Interviewer: A lone tyrosine sits on a strand at this largely polar site on an ArsR/SmtB family metalloregulator, a transcription factor from Actinomycetota.

The target is: MDFPHPLPEPLVDLIAERFRVIGEPMRIRLLDALRDGDATVGELTERLGATQQNVSKHLGVLHRAGIVGRERQGTSAMYSISDESVFDLCEQVCGGLRKQAGERDQILSAVAS

The starting minibinder, of 87 residues, is: SIEELIAAYDEAKRRGEPVPEPVENYILDQKAKVEIYRAAAEKYPELSEEELKEKAKELTNAFFDAKAEEDIPFDEALRRFIERLLA

Structure prediction before any mutation:
């Protein structure tokens, strides 16, 4: 319904950029970690076993894209999920992957029998 | 050494040579930790070694918190952070 046809060119660009922002493994890991609660760069770094530079860079990308919120608390910045619809997208992707794997298993079982 | 690795990285960047992202991330983390520790030692000469390590960790966290929102080169961001700290 909210996916017009033909797609206006500005909307094509916006959609592509959103997928590019989400299509980074570190950013997916950060978003998954933030589902457990708000966190600072230092806390996310420890939890993910990453570098502060890498976490800092990717949180900046997510914040500029409006996917996470940032609030200063004393000397630290606390990050939170701002756009929860990213998880609906991830859920759709996971569903598709499971369906493809199930179809592959059914084909392999039929050949083996 | 870490200092030699940082110097080699700075030279590679000056020449426009590519550095793999995981190596770059590690070097930049070490560079920040080393420089902020030195600056903290200068600013807080009264702290014990253990207290200084904790202070430097706090300052390094603050640097990366600020860096997340800055769109300027890493070296410039670090230089400005240390200048403000020592001012």
């Amino acid at each position: 319904m909210d996916f017009p046809h033909p797609l206006p060119e500005p909307l094509v660009d916006l959609i592509a950029e959103r997928f590019r922002v989400i299509g980074e493994p570190m950013r997916i890991r950060l978003l998954d970690a933030l589902r457990d609660g708000d966190a600072t760069v230092g806390e996310l770094t420890e939890r993910l076993g990453a570098t502060q530079q890498n976490v800092s860079k990717h949180l900046g990308v997510l914040h500029r894209a409006g996917i996470v919120g940032r609030e200063r608390q004393g000397t630290s910045a606390m990050y939170s999920i701002s756009d929860e619809s990213v998880f609906d997208l991830c859920e759709q992707v996971c569903g598709g992957l499971r369906k493809q794997a199930g179809e592959r298993d059914q084909i392999l079982s039929a050949v083996a029998s | 050494s870490i200092e030699e690795l940082i110097a080699a990285y700075d030279e590679a960047k000056r020449r426009g040579e590519p550095v793999p992202e995981p190596v770059e991330n590690y070097i930049l983390d070490q560079k920040a930790k080393v420089e902020i520790y030195r600056a903290a030692a200068e600013k807080y000469p009264e702290l014990s070694e253990e207290e200084l390590k904790e202070k430097a960790k706090e300052l390094t966290n603050a640097f990366f918190d600020a860096k997340a929102e800055e769109d300027i080169p890493f070296d410039e961001a670090l230089r400005r952070f240390i200048e403000r700290l020592l001012a």

How are mutations judged?

Designer: Every structure and every shift in binding here is computed, not measured. Each round mutates the baseline, the best binder so far, and is compared with it.

Interviewer: What comes of asparagine 25 to leucine with alanine 62 to glycine?

Designer: The pair is predicted to destabilize the complex severely. Asn25 rests against target Thr51 and Asn54, while Ala62 grazes target Thr75. The variant has no reliable placement; leucine may suit that polar patch poorly, and glycine may loosen the helix.

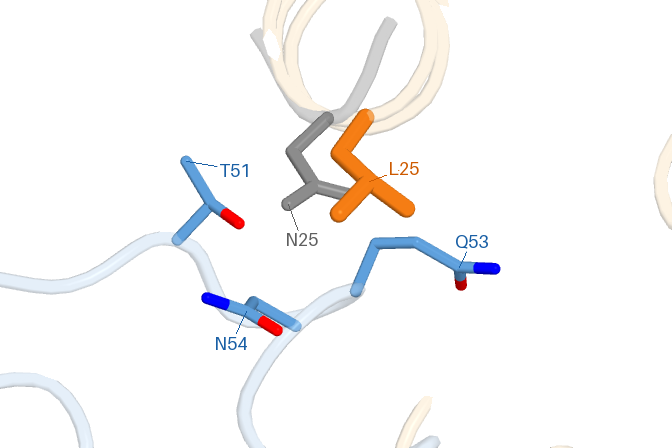
Asparagine 25 to leucine (old side chain gray, new orange), with target Thr51, Gln53 and Asn54 in blue. These views use one predicted model apiece and draw its polar contacts as dashes; only those that persist from model to model count as bonds in the text.

Interviewer: And glutamate 21 to alanine with lysine 67 to leucine?

Designer: That is predicted to be neutral, so the baseline stays. Glu21's salt bridge to target Lys57 disappears, suggesting it is dispensable, and position 67 remains peripheral.

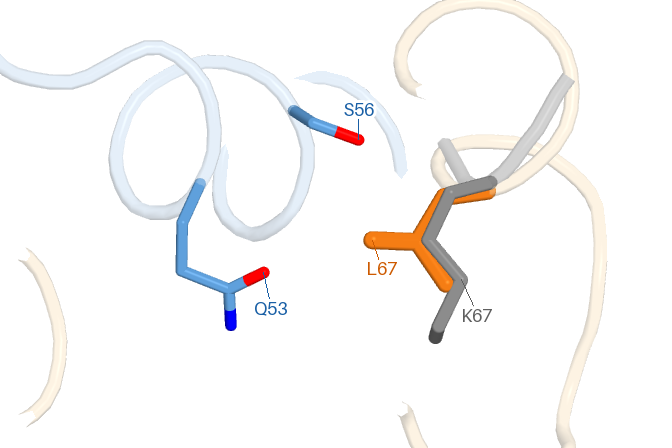
Lysine 67 to leucine, near target Gln53 and Ser56.

Interviewer: Threonine 60 to glutamine with glutamate 69 to isoleucine?

Designer: These are expected to enhance affinity, and both enter the baseline. The longer Gln60 hydrogen bonds to target Gln52, which threonine only brushed. Ile69 gives up glutamate's hydrogen bonds to target His63 and Tyr79 and its salt bridge to Arg70, but still lies against His63 and Arg70. Nonpolar packing may suffice there.

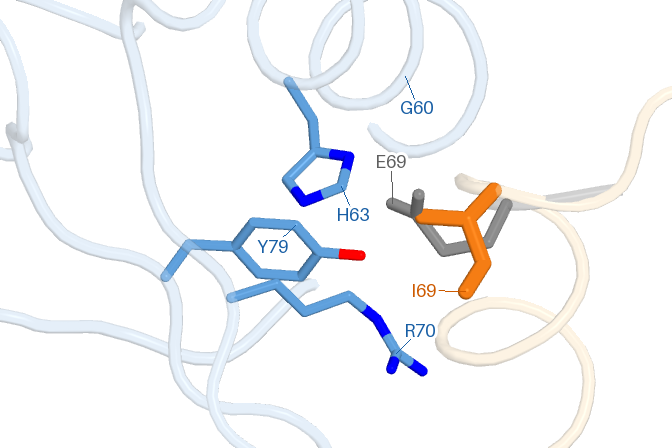
Glutamate 69 to isoleucine, near target His63, Arg70 and Tyr79.

Interviewer: What about asparagine 25 to aspartate with lysine 67 to leucine?

Designer: They are predicted to stabilize the complex and are carried forward. Asp25 adds a hydrogen bond to target Asn54 and, being negative, a salt bridge to target Lys57. Leu67 hardly meets the target, so aspartate is the likelier contributor, though it isn't tested alone.

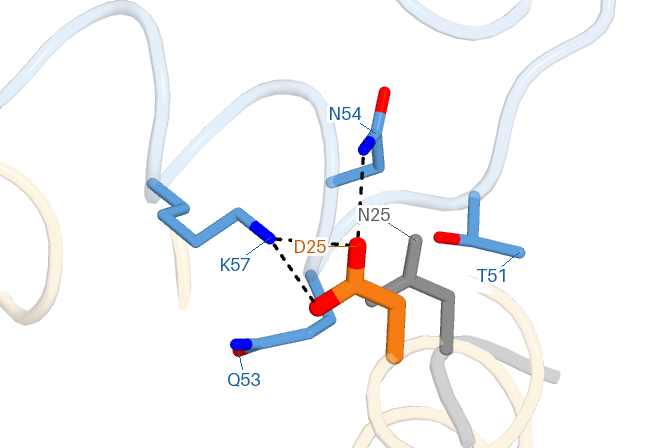
Asparagine 25 to aspartate, near target Gln53, Asn54 and Lys57.

Interviewer: Glutamate 58 to tyrosine with phenylalanine 64 to tyrosine?

Designer: This variant is far less likely to bind, by the model. In the baseline, Glu58 skims target Thr75, and Phe64 nestles against target Gln52, Gln53 and Ser56. No dependable arrangement emerges afterward, so contacts can't assign the blame.

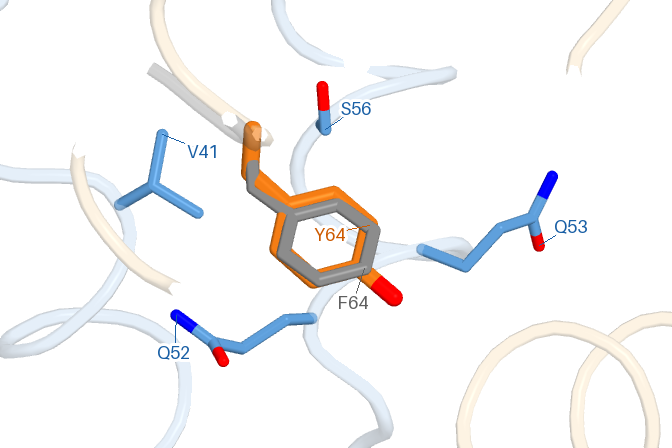
Phenylalanine 64 to tyrosine, near target Val41, Gln52, Gln53 and Ser56.

Interviewer: How about leucine 28 to glycine with isoleucine 69 to tyrosine?

Designer: Affinity is expected to fall sharply. Gly28 loses most of leucine's contact with target Gln53 and may weaken its helix. Tyr69 touches target His63 and Arg70 as isoleucine does, gaining no partner for its bulk.

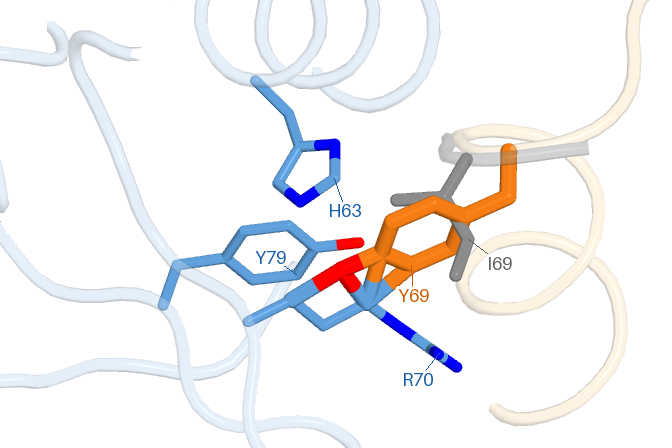
Isoleucine 69 to tyrosine, near target His63, Arg70 and Tyr79.

Interviewer: Phenylalanine 64 to histidine with leucine 67 to isoleucine?

Designer: Together they are predicted to be strongly deleterious. His64 keeps the contacts with target Gln52, Gln53 and Ser56, and Ile67 stays marginal, so these contacts explain little. Perhaps a smaller, more polar ring fills the space less well.

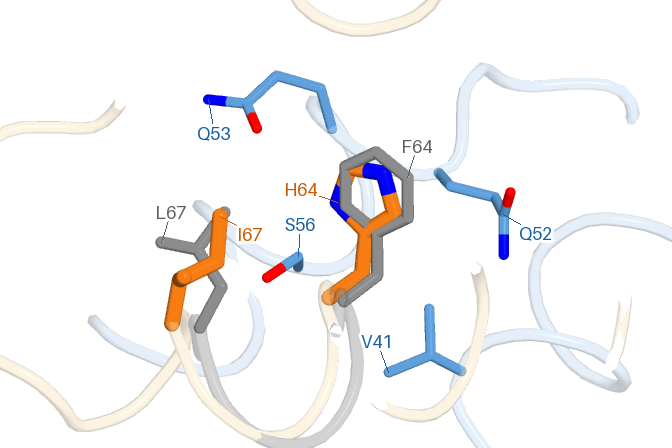
Phenylalanine 64 to histidine and leucine 67 to isoleucine, near target Gln52, Gln53 and Ser56.

Interviewer: And lysine 33 to arginine with phenylalanine 64 to tyrosine?

Designer: They are expected to reduce affinity. Arg33 loses lysine's hydrogen bond and packing with target Gln52. Tyr64 retains phenylalanine's contacts, but its hydroxyl finds no evident target partner.

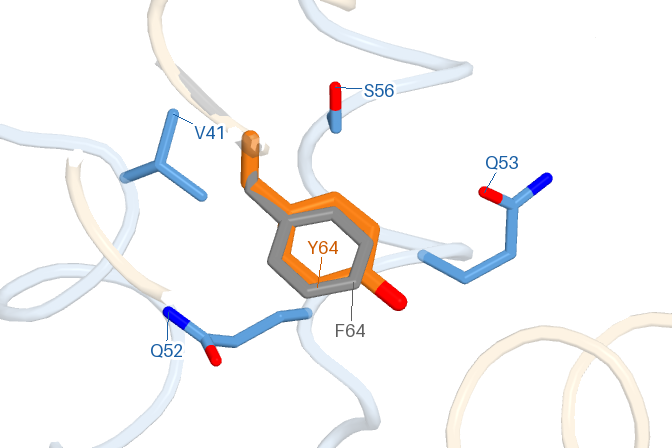
Phenylalanine 64 to tyrosine, beside target Val41, Gln52, Gln53 and Ser56.

Interviewer: Glutamate 21 to aspartate with alanine 66 to glycine?

Designer: Predicted binding is essentially unchanged, and neither is kept. The shorter Asp21 loses the salt bridge to target Lys57, again suggesting it matters little. Gly66 gives up only a faint touch on target Arg70.

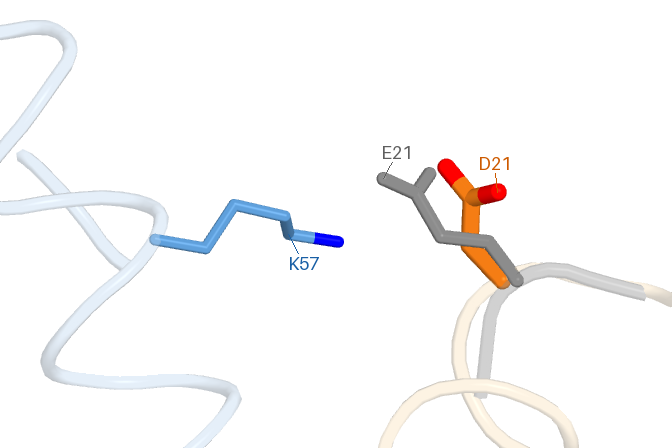
Glutamate 21 to aspartate, near target Lys57.

Interviewer: What of aspartate 65 to glycine with alanine 66 to aspartate?

Designer: The combination is predicted to be beneficial and becomes the baseline. Gly65 sheds aspartate's hydrogen bonds to the target backbone at Val41 and Ala77, keeping its own backbone bond to target Tyr79. Asp66 forms salt bridges with target Arg70 and Arg72, so the negative charge may be better placed one residue along.

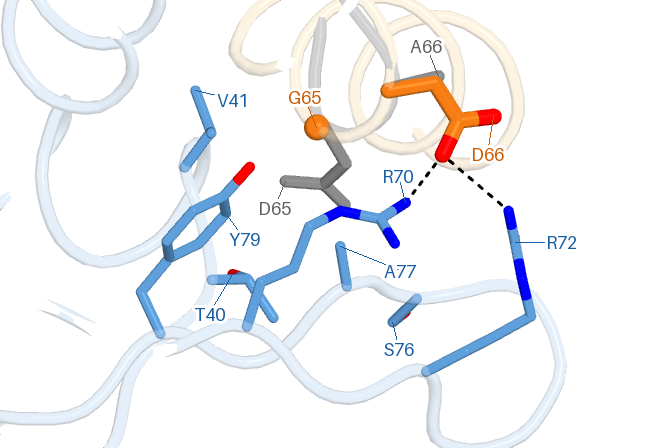
Aspartate 65 to glycine and alanine 66 to aspartate, near target Val41, Arg70, Arg72 and Tyr79.

Interviewer: Aspartate 29 to asparagine with phenylalanine 64 to tyrosine?

Designer: By the model, binding becomes much less likely. Asp29 hydrogen bonds to the target backbone at Gln52 and Gln53, while Asn29 holds only Gln52. These residues begin a helix, where exposed amide groups generally favor a negative charge. Tyr64 again adds no contact.

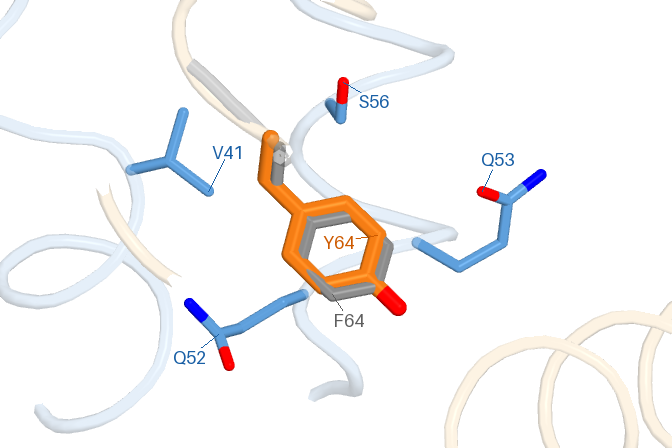
Phenylalanine 64 to tyrosine, with target Val41, Gln52, Gln53 and Ser56.

Interviewer: And glutamate 35 to leucine with asparagine 61 to aspartate?

Designer: Enhanced affinity is expected, and both join the baseline. Asp61 keeps asparagine's hydrogen bond to the backbone of target Gly42 and adds another to target Thr40. Position 35 has no lasting target contact either way, so any effect there is probably indirect.

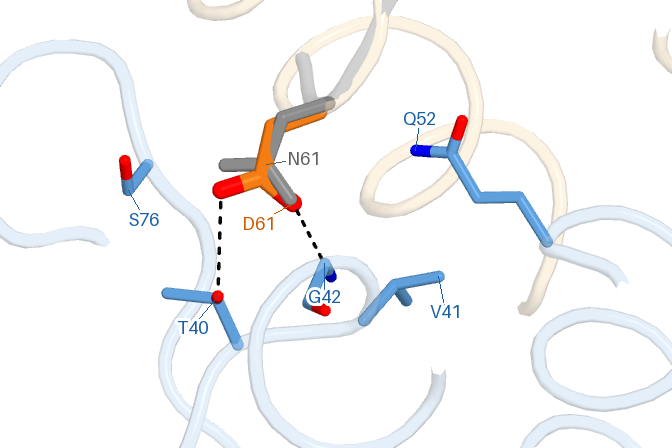
Asparagine 61 to aspartate, near target Thr40, Val41 and Gly42.

Interviewer: Aspartate 25 to phenylalanine with leucine 28 to isoleucine?

Designer: These are predicted to destabilize the complex. Phe25 covers the same patch but cannot make aspartate's hydrogen bond to target Asn54 or salt bridge to target Lys57, plausibly the cost. Ile28 still leans on target Gln53.

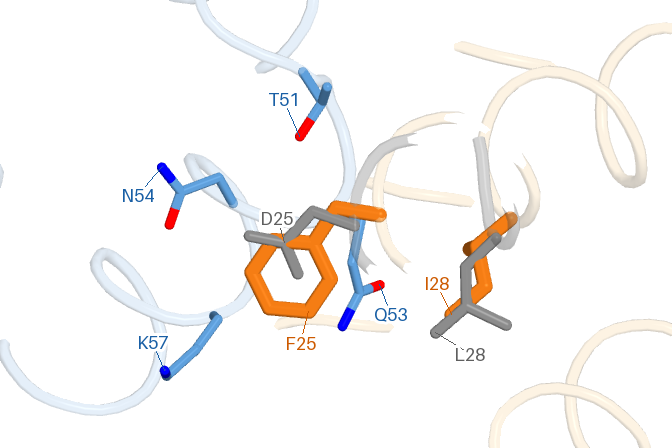
Aspartate 25 to phenylalanine and leucine 28 to isoleucine, near target Gln53, Asn54 and Lys57.

Interviewer: What about aspartate 29 to asparagine with the binder's lysine 57 to arginine?

Designer: A large reduction in affinity is expected. Asn29 keeps the backbone bonds to target Gln52 and Gln53 this time, but lacks the charge. Arg57 loses lysine's salt bridge to target Glu46, and binder Glu21 shifts from target Lys57 to Thr51. Either mutation could be responsible.

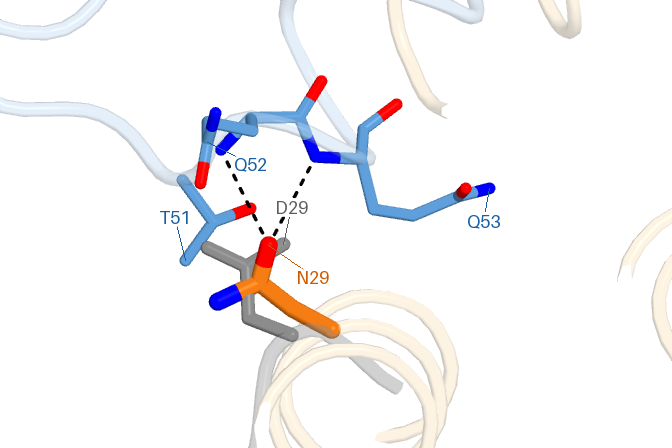
Aspartate 29 to asparagine, near target Thr51, Gln52 and Gln53.

Interviewer: Aspartate 29 to leucine with aspartate 61 to histidine?

Designer: The prediction is strongly deleterious, with no trustworthy bound structure. Leucine's side chain cannot replace Asp29's bonds to the target backbone, and histidine may fit poorly where Asp61 meets target Thr40 and Gly42.

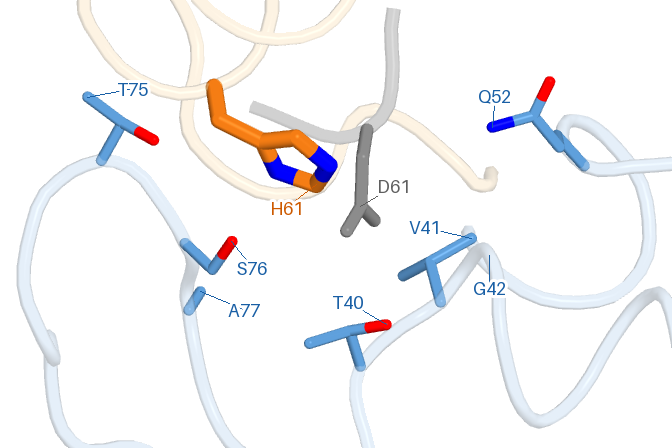
Aspartate 61 to histidine, overlaid on the earlier design's pose, near target Thr40, Val41 and Gly42.

Interviewer: And aspartate 29 to glutamine with the binder's lysine 57 to asparagine?

Designer: The model makes this variant less likely to bind. Gln29 preserves the backbone bonds and adds a hydrogen bond to target Gln52, but is uncharged. Asn57 loses the salt bridge to target Glu46, and Asp61 lets go of target Thr40. Hydrogen bonding may not compensate for lost charge.

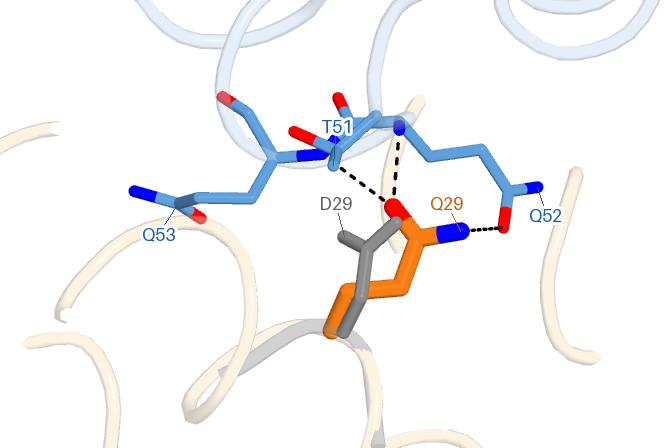
Aspartate 29 to glutamine, near target Thr51, Gln52 and Gln53.

Interviewer: Alanine 68 to histidine with isoleucine 69 to tryptophan?

Designer: That pairing is predicted to be deleterious. His68 reaches target Lys57 and Gly60 but loses alanine's backbone hydrogen bond to target Ser56. Trp69 stays on target Arg70 but leaves His63. The larger rings may disturb how the helix sits.

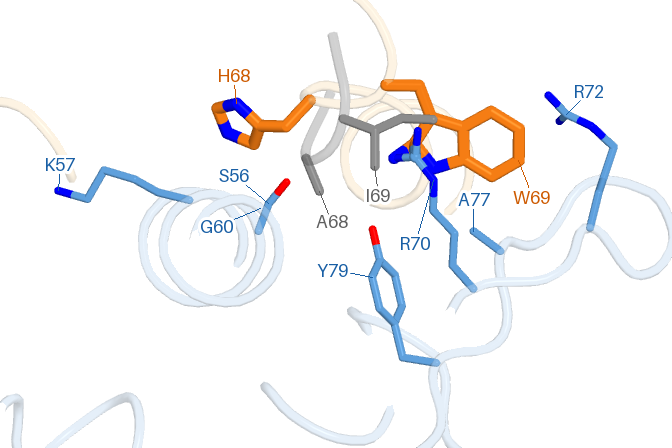
Alanine 68 to histidine and isoleucine 69 to tryptophan, near target Ser56, Lys57, Gly60 and Arg70.

Interviewer: How about aspartate 29 to alanine with glycine 65 to tryptophan?

Designer: They are predicted to destabilize the complex greatly, and no convincing placement remains. Alanine removes the carboxylate that holds the target backbone. Tryptophan may crowd the spot where Gly65's backbone bonds to target Arg70 and Tyr79.

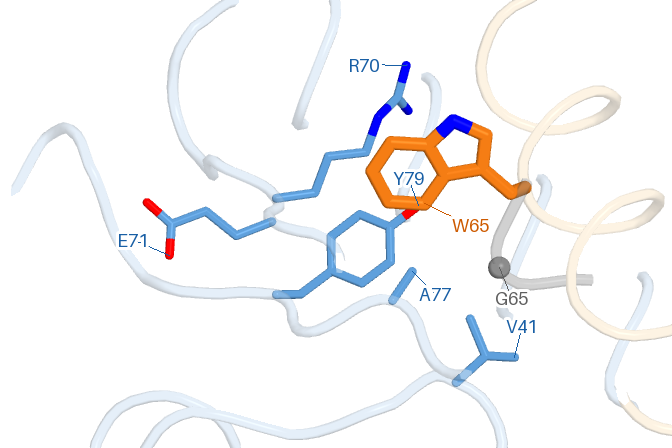
Glycine 65 to tryptophan, near target Val41, Arg70, Ala77 and Tyr79.

Interviewer: Which design is best overall?

Designer: The one carrying Asp25, Leu35, Gln60, Asp61, Gly65, Asp66, Leu67 and Ile69. It has a confidently predicted interface and, by the model, is far more likely to bind than the starting design.

Its sequence is: SIEELIAAYDEAKRRGEPVPEPVEDYILDQKAKVLIYRAAAEKYPELSEEELKEKAKELQDAFFGDLAIEDIPFDEALRRFIERLLA

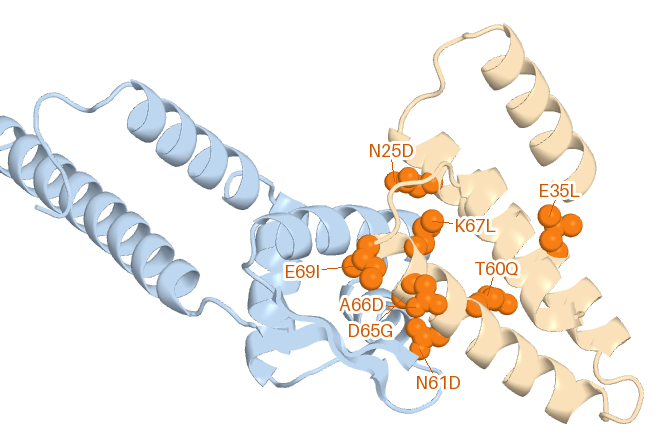
The final complex, with the target pale blue, the binder pale orange and mutated side chains as orange spheres.

Interviewer: So what does this target want from a binder?

Designer: The predictions favor short acidic side chains: Asp25 facing target Asn54 and Lys57, Asp29 at the target's Gln52 and Gln53 backbone, Asp61 by target Thr40 and Gly42, and Asp66 against target Arg70 and Arg72. They also favor keeping binder Lys57 opposite target Glu46.

For packing, they favor Leu28 on target Gln53, Phe64 amid target Val41, Gln52, Gln53 and Ser56, and Ile69 on target His63 and Arg70. Small residues suit binder positions 65 and 68, where the backbone itself hydrogen bonds to the target.

Because the mutations come in pairs, each preference is an inference. Still, the predictions argue against neutralizing Asp29, putting hydrophobic side chains at 25, making the ring at 64 more polar, or adding bulky rings at 65, 68 and 69.